Researcher: This site asks a binder to deal with two kinds of chemistry at once: a run of acidic side chains, and a surface of methionines, prolines and exposed backbone. The target is the gamma subunit of bacterial glutaconyl-CoA decarboxylase, and the binder is a nanobody, with each chain numbered sequentially.

Target sequence: MSVNVVAPMPGTITEILVNVGDQVQEDDEVLVLEAMKMENPICAPSAGKVKEIKVGAKDKVDTNQVLVVIE

Starting nanobody: EVQLVESGGGVVQPGRSLRLSCAASGFSVRGYLMHWVRQAPGKGLEWIGNIGKRDRKRYNPSLKSLVTISRDDSTNTLYLQMNSLRAEDTAIYYCARIDFNYGGEGGYSISWGKGTLVTVSS

Structure prediction before any mutation:
Amino acid sequence: MSVNVVAPMPGTITEILVNVGDQVQEDDEVLVLEAMKMENPICAPSAGKVKEIKVGAKDKVDTNQVLVVIE
Amino acid sequence: EVQLVESGGGVVQPGRSLRLSCAASGFSVRGYLMHWVRQAPGKGLEWIGNIGKRDRKRYNPSLKSLVTISRDDSTNTLYLQMNSLRAEDTAIYYCARIDFNYGGEGGYSISWGKGTLVTVSS
């Protein structure tokens, strides 16, 4: 039912690209993670509606930290 | 087998332009986040920019005005256009495919090309 979008590695969130309630498709960009001095788009792993955004811009995150919940 | 082969490097004069190519095999460049990275002599890796699956491009702010990334799905090739080259742009230029796992369990892997040398010299 719900799918968690998790951080693939430690880094800093630089941008949130979606809002709660948005419909996304697989591979739509949902936020940007700065890691390895790169700006890395993090994408929806499946289609669904954004249920919750658990992080904000400038937040530091660790591997496996849940960033966005899609249902 | 995933393979990335860069080409187009060589010796160029300062102020000139150069386009590098990254020919991919074993996968479609359209389906992955693709990066350009360079390494100057005696330095660490420097990120140049990337192009995502939806064609959104992002660049290192210090290089943004000098470079353009593009790809051609019909030839499965990634490009780096570099303008107004300077001596400090001398480096080995690599393309890379990064696979992020962000559904359920996090992780990543990187596939690197072999690099192409660009020397900017008068």
């Amino acid at each position: 039912m719900s799918v968690n979008v998790v951080a693939p590695m430690p880094g800093t969130i630089t941008e949130i690209l979606v809002n709660v309630g948005d419909q996304v498709q697989e591979d739509d960009e949902v936020l940007v993670l700065e890691a390895m001095k790169m700006e890395n788009p993090i994408c929806a792993p499946s289609a669904g509606k954004v249920k919750e955004i658990k992080v904000g811009a400038k937040d530091k995150v660790d591997t496996n930290q849940v960033l966005v919940v899609i249902e | 087998e995933v393979q990335l082969v860069e080409s187009g490097g060589g010796v160029v004069q300062p102020g000139r332009s150069l386009r590098l190519s990254c020919a991919a095999s074993g996968f479609s460049v359209r389906g992955y986040l693709m990066h350009w990275v360079r390494q100057a002599p005696g330095k660490g890796l420097e990120w140049i920019g990337n192009i995502g699956k939806r064609d959104r491009k992002r660049y290192n702010p210090s290089l943004k005005s000098l470079v353009t990334i593009s790809r051609d799905d019909s030839t499965n090739t990634l490009y780096l256009q570099m303008n107004s080259l300077r001596a400090e742009d001398t480096a080995i230029y690599y393309c890379a495919r990064i696979d992020f796992n962000y559904g359920g369990e996090g992780g990543y892997s990187i596939s690197w090309g072999k690099g192409t040398l660009v020397t900017v010299s008068s």

Modeller: All the structures and binding changes here are computed, and none has been checked by experiment. In the starting model, CDR2 faces the target's acidic loop, E26 to E29, while CDR3 lies against target P8, M9 and I42. Each variant is compared with the baseline, the best design so far.

Researcher: Binder Y102, in CDR3, rests on target I42 and C43 and shares a backbone hydrogen bond with V6. What does Y102L do?

Modeller: It is predicted to be neutral, so the baseline stays. The leucine keeps no steady contact, but binder H35 gains a hydrogen bond to target N40, and binder F100 reaches target M9 and I42. Those gains may offset the loss.

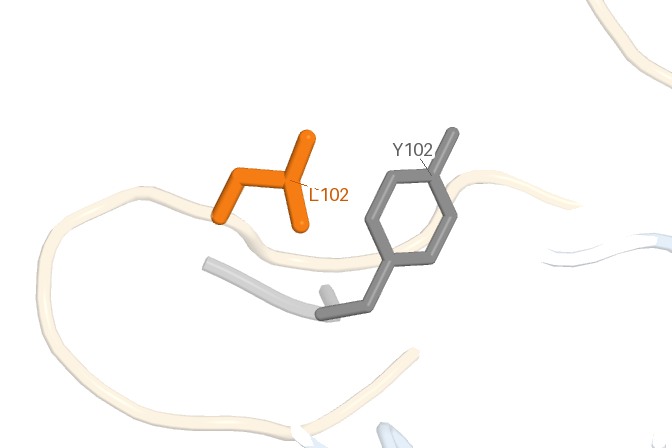
Y102L, with the old binder laid onto the new pose, shows the old side chain in gray and the new in orange, with no target residue (blue in other close-ups) near enough to draw. The close-ups each come from a single predicted structure, whose polar contacts are dashed; the description keeps to bonds found in a majority of the models.

Researcher: What about K53T, R54K and I98W together? In CDR2, K53 forms a salt bridge with target D27, while R54 pairs with target D28 and bonds to the E26 backbone. In CDR3, I98 only grazes target M36 and M38.

Modeller: The variant scores level with the baseline and is set aside. T53 loses the salt bridge, K54 keeps the one to target D28, and W98 spreads over target M9, M36, M38 and N40. Added packing may compensate for the lost charge pair, but the effects cannot be separated.

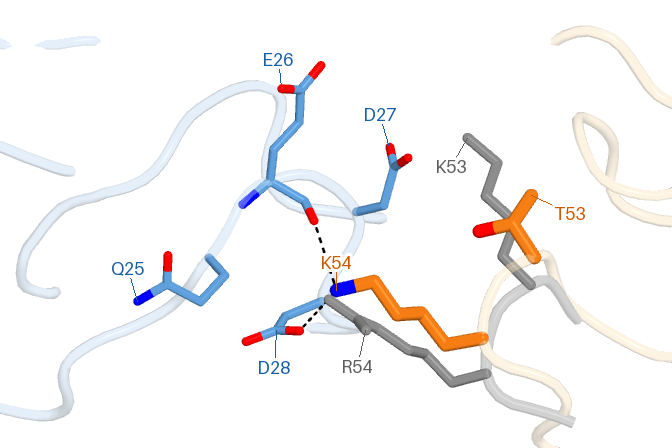
R54K and K53T are shown with target Q25, E26, D27 and D28.

Researcher: Suppose R54K comes with I98L and E105R instead? Binder E105, in CDR3, only brushes target V6 and N64.

Modeller: That is a better predicted binder, and all three mutations enter the baseline. K54 holds both of the arginine's interactions and also leans on target D27. L98 settles against target M36, while R105 stays peripheral. Binder L33 and H35 gain contacts with target N40, and binder F100 with target I42. Closer packing and a more positive charge near an acidic target could both help, though no single mutation can take the credit.

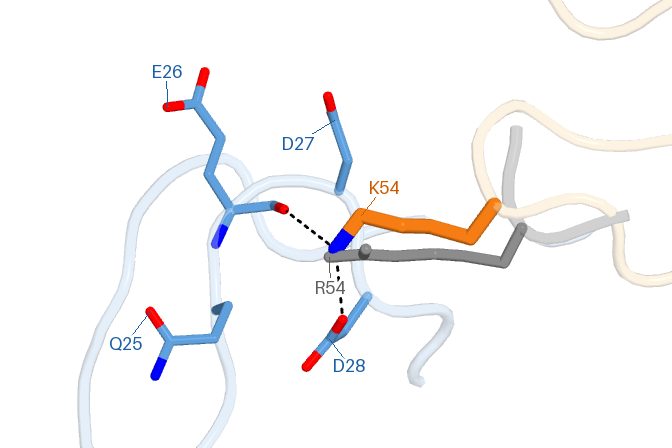
R54K is shown beside target Q25, E26, D27 and D28.

Researcher: How do R58Y, N101E and G107Q fare? Binder R58 has a salt bridge to target E29. In CDR3, N101 skims target V6 and P8, and G107 bonds backbone to backbone with P8.

Modeller: The calculation disfavors the set. Y58 hydrogen-bonds to target E29 and contacts V32 and P41, but the charge pair is gone, and Q107 loses the backbone bond. New CDR3 bonds to target N4 and C43 apparently do not make up for this. Glycine may permit a loop shape that glutamine resists, although any of the mutations could be responsible.

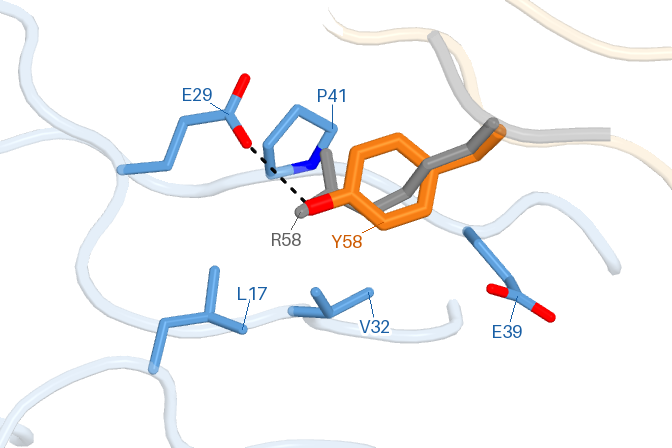
R58Y is shown among target L17, E29, V32, E39 and P41.

Researcher: And K53H alone, changing the lysine that pairs with target D27?

Modeller: It scores below the baseline. H53 still lies against D27 but forms no salt bridge, and binder L33 loses touch with target N40. Histidine is shorter and mostly uncharged at neutral pH, so it is probably a weaker partner for the carboxylate.

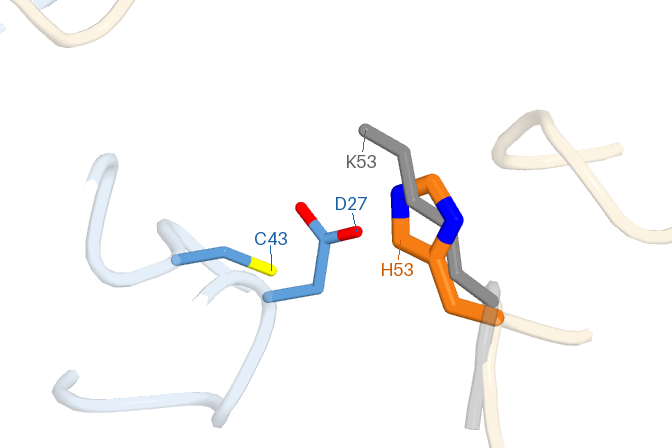
K53H is shown with target D27 and C43.

Researcher: G103, in CDR3, makes only glancing contact with target N4, V6 and P45. What happens with G103A?

Modeller: Predicted binding is about the same, and glycine stays. The new methyl group meets target P45, and binder Y102 picks up target V5. There seems to be room for a small side chain, but little reward.

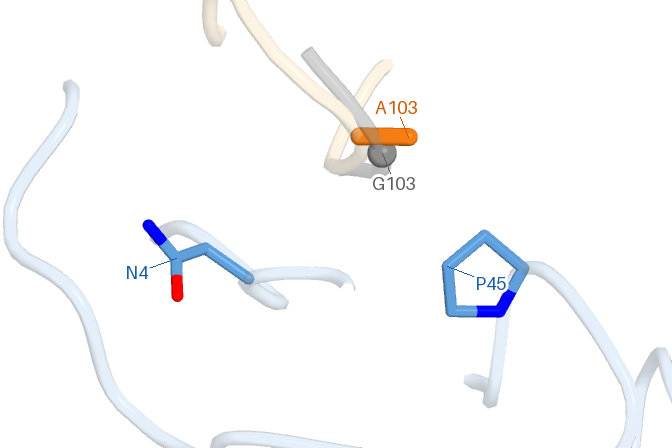
G103A is shown near target N4 and P45.

Researcher: Binder D55 sits in CDR2 without any lasting target contact. What does D55G change?

Modeller: The calculation is indifferent, so it is not kept. G55 makes no contact either, and binder R56 loses a salt bridge to target E29. Removing a negative charge from this loop is apparently not enough to help.

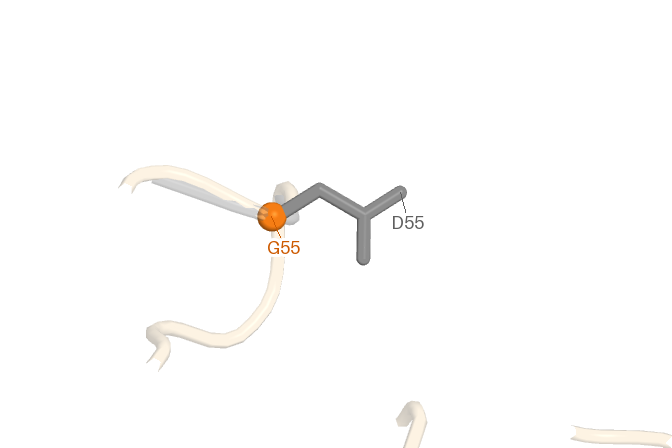
D55G is shown with no target residue close enough to draw.

Researcher: In CDR1, L33 lies against target N40 and P41. How about L33S?

Modeller: It performs on a par with the baseline in silico, and leucine remains. Serine scarcely reaches P41, and hydrogen bonds from binder H35 and N50 to target N40 and E39 disappear, while binder L98 gains target M38. The contacts do not explain why those losses cost so little.

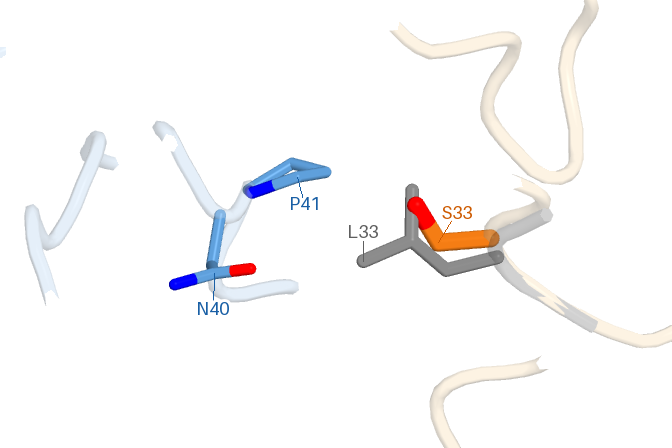
L33S is shown with target N40 and P41.

Researcher: What if binder Y102, with its contacts to target V6, I42 and C43, takes the mutation Y102M?

Modeller: The prediction is neutral, leaving the baseline unchanged. Like leucine, methionine finds no stable contact, while binder R58 gains one with target P41. The tyrosine seems to contribute less than its contacts suggest.

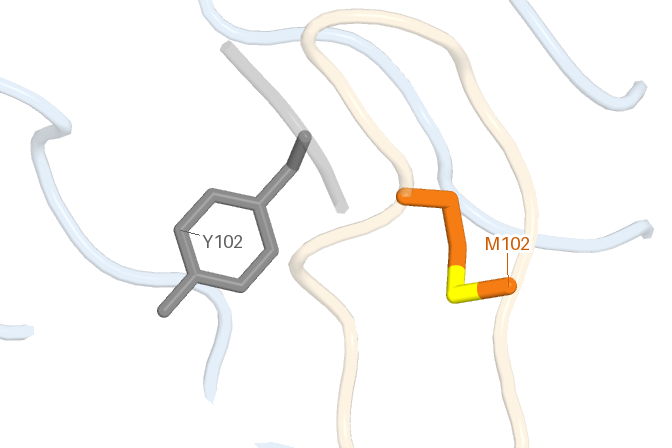
Y102M is shown with the old binder laid onto the new pose and no target residue in drawing range.

Researcher: And N101D, at the binder asparagine that skims target V6 and P8?

Modeller: It scores about the same and is not adopted. D101 stays just as marginal. Binder R56 loses its salt bridge to target E29, and binder G106 its hydrogen bond to target N64, which suggests that neither is decisive.

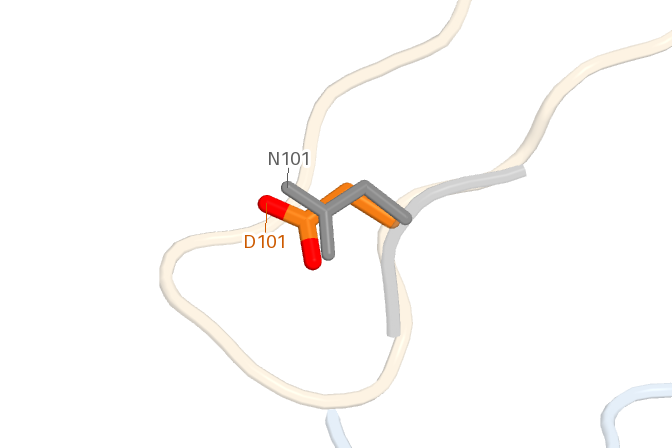
N101D is shown with no target residue near enough to appear.

Researcher: F100, in CDR3, sits among target P8, M9, N40 and I42. What does F100M give?

Modeller: It outperforms the baseline in silico and is carried forward. M100 touches the same residues, and binder L98 now reaches target M9 and N40. A flexible, unbranched side chain may fit this largely nonpolar patch better than a rigid ring, leaving its neighbor room to settle.

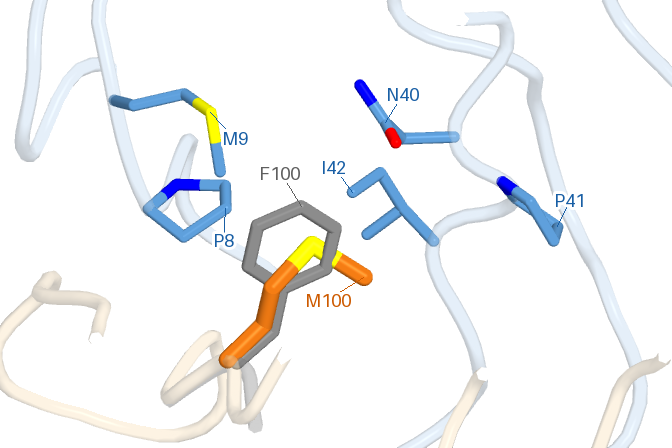
F100M is shown among target P8, M9, N40, P41 and I42.

Researcher: What about L33M, H35I and N101I? In CDR1, L33 contacts target N40 and P41, while H35 rests on target M38 and hydrogen-bonds to N40. Binder N101 still skims target V6 and P8.

Modeller: The combination is predicted to be deleterious. M33 keeps target P41 and I35 keeps target M38, but both lose N40, and I101 stays marginal. Binder L98 also loses target M9 and N40, though binder R58 gains a salt bridge to target E39. Loosening around N40 is a plausible cause, but L33S lost some of those contacts without penalty.

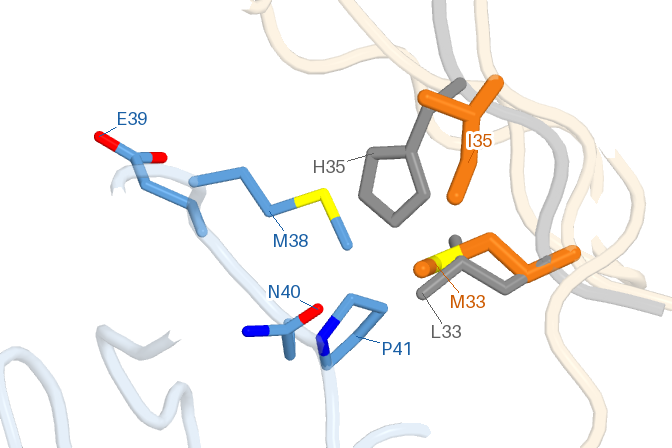
L33M and H35I are shown along target M38, E39, N40 and P41.

Researcher: How does K53N do in place of the lysine paired with target D27?

Modeller: It makes a poorer predicted binder. N53 hardly reaches D27, and no other contact changes. This points to the lysine's charge and length, which a short, neutral amide cannot supply.

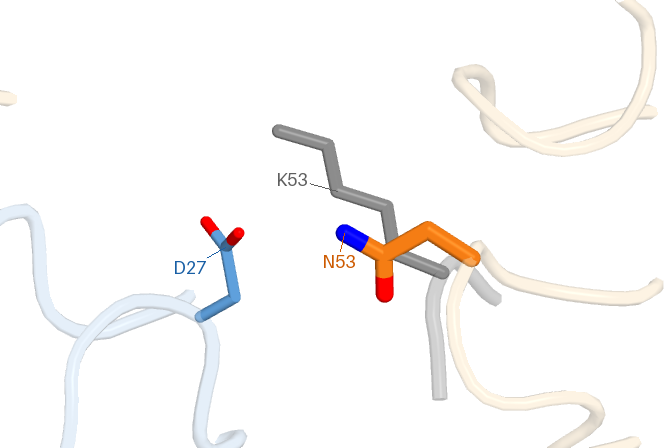
K53N is shown beside target D27.

Researcher: Consider V29L, M100F and G106A. Binder V29, in CDR1, has no steady contact, M100 covers target P8, M9, N40 and I42, and the backbone of binder G106 bonds to target N64.

Modeller: This variant underperforms in silico. L29 makes no contact, and A106 keeps the bond while adding contact with target P8 and N64. F100 covers the same patch, but binder L98 trades target M9 and N40 for M36, and binder L33 loses target N40. That fits the earlier preference for methionine, although the other mutations may contribute.

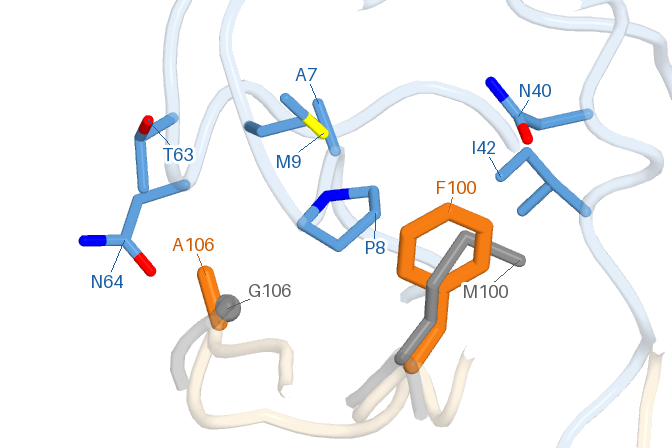
M100F and G106A are shown with target A7, P8, M9, N40, I42, T63 and N64.

Researcher: Binder D55 still has no target partner. What does D55G do on the current baseline?

Modeller: Again it is predicted to be neutral and is left out. This time no contacts shift, so the side chain appears to matter little for binding in either background.

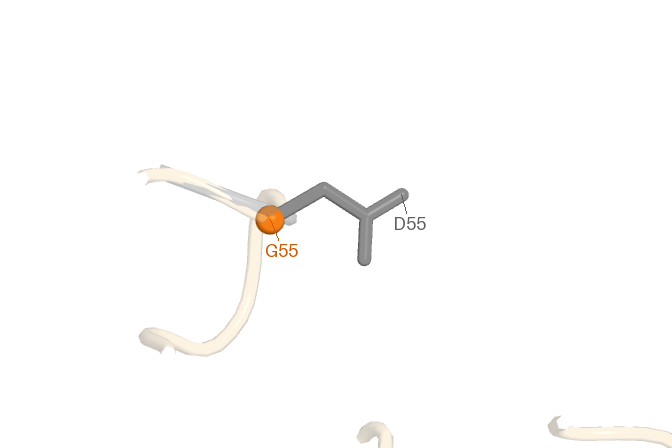
D55G is shown without any target residue nearby to draw.

Researcher: And K53Y, putting an aromatic ring where lysine pairs with target D27?

Modeller: It is disfavored by the calculation. Y53 lies against target D27 and C43, but the extra packing apparently cannot replace the salt bridge.

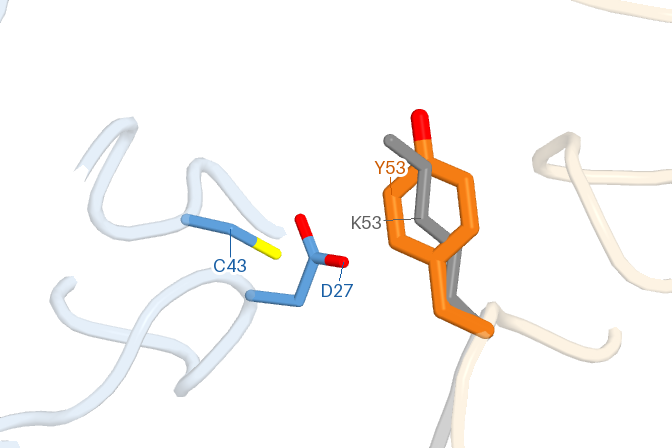
K53Y is shown with target D27 and C43.

Researcher: Which design comes out best overall?

Modeller: The one carrying R54K, I98L, E105R and F100M. It is a far better predicted binder than the start, and its interface is modelled with confidence.

Final sequence: EVQLVESGGGVVQPGRSLRLSCAASGFSVRGYLMHWVRQAPGKGLEWIGNIGKKDRKRYNPSLKSLVTISRDDSTNTLYLQMNSLRAEDTAIYYCARLDMNYGGRGGYSISWGKGTLVTVSS

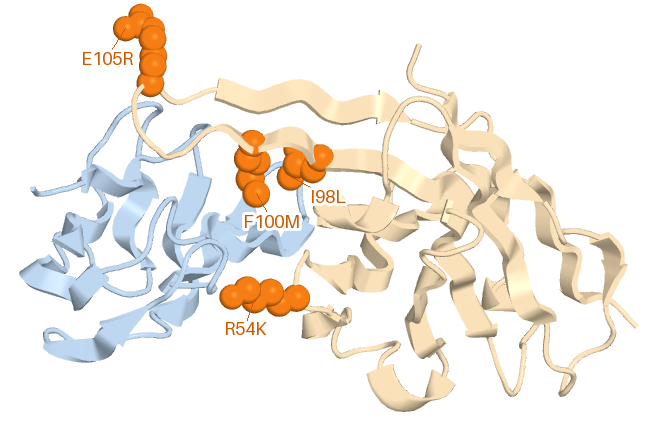
The final complex shows the target in pale blue and the binder in pale orange, with the side chains changed by R54K, I98L, E105R and F100M as orange spheres.

Researcher: So what does this target want from a binder?

Modeller: The predictions favor long, positive side chains along the acidic loop: binder K53 against target D27, K54 against D28, and R56 and R58 against E29. The evidence is strongest for K53, where histidine, asparagine and tyrosine each score lower, and threonine breaks even only alongside other mutations.

On the patch around target P8, M9, N40 and I42, they favor flexible nonpolar packing, with methionine over phenylalanine at binder position 100 and L98 beside it. They also lean toward keeping binder H35 for its hydrogen bond to target N40, and G107 for its backbone bond to target P8, though these, like L98 and R58, are judged only in combinations.

Binder positions 55, 102 and 103 tolerate the substitutions tried without predicted gain. The main things to avoid are trading a salt bridge at position 53 for extra surface contact and restoring the ring at position 100.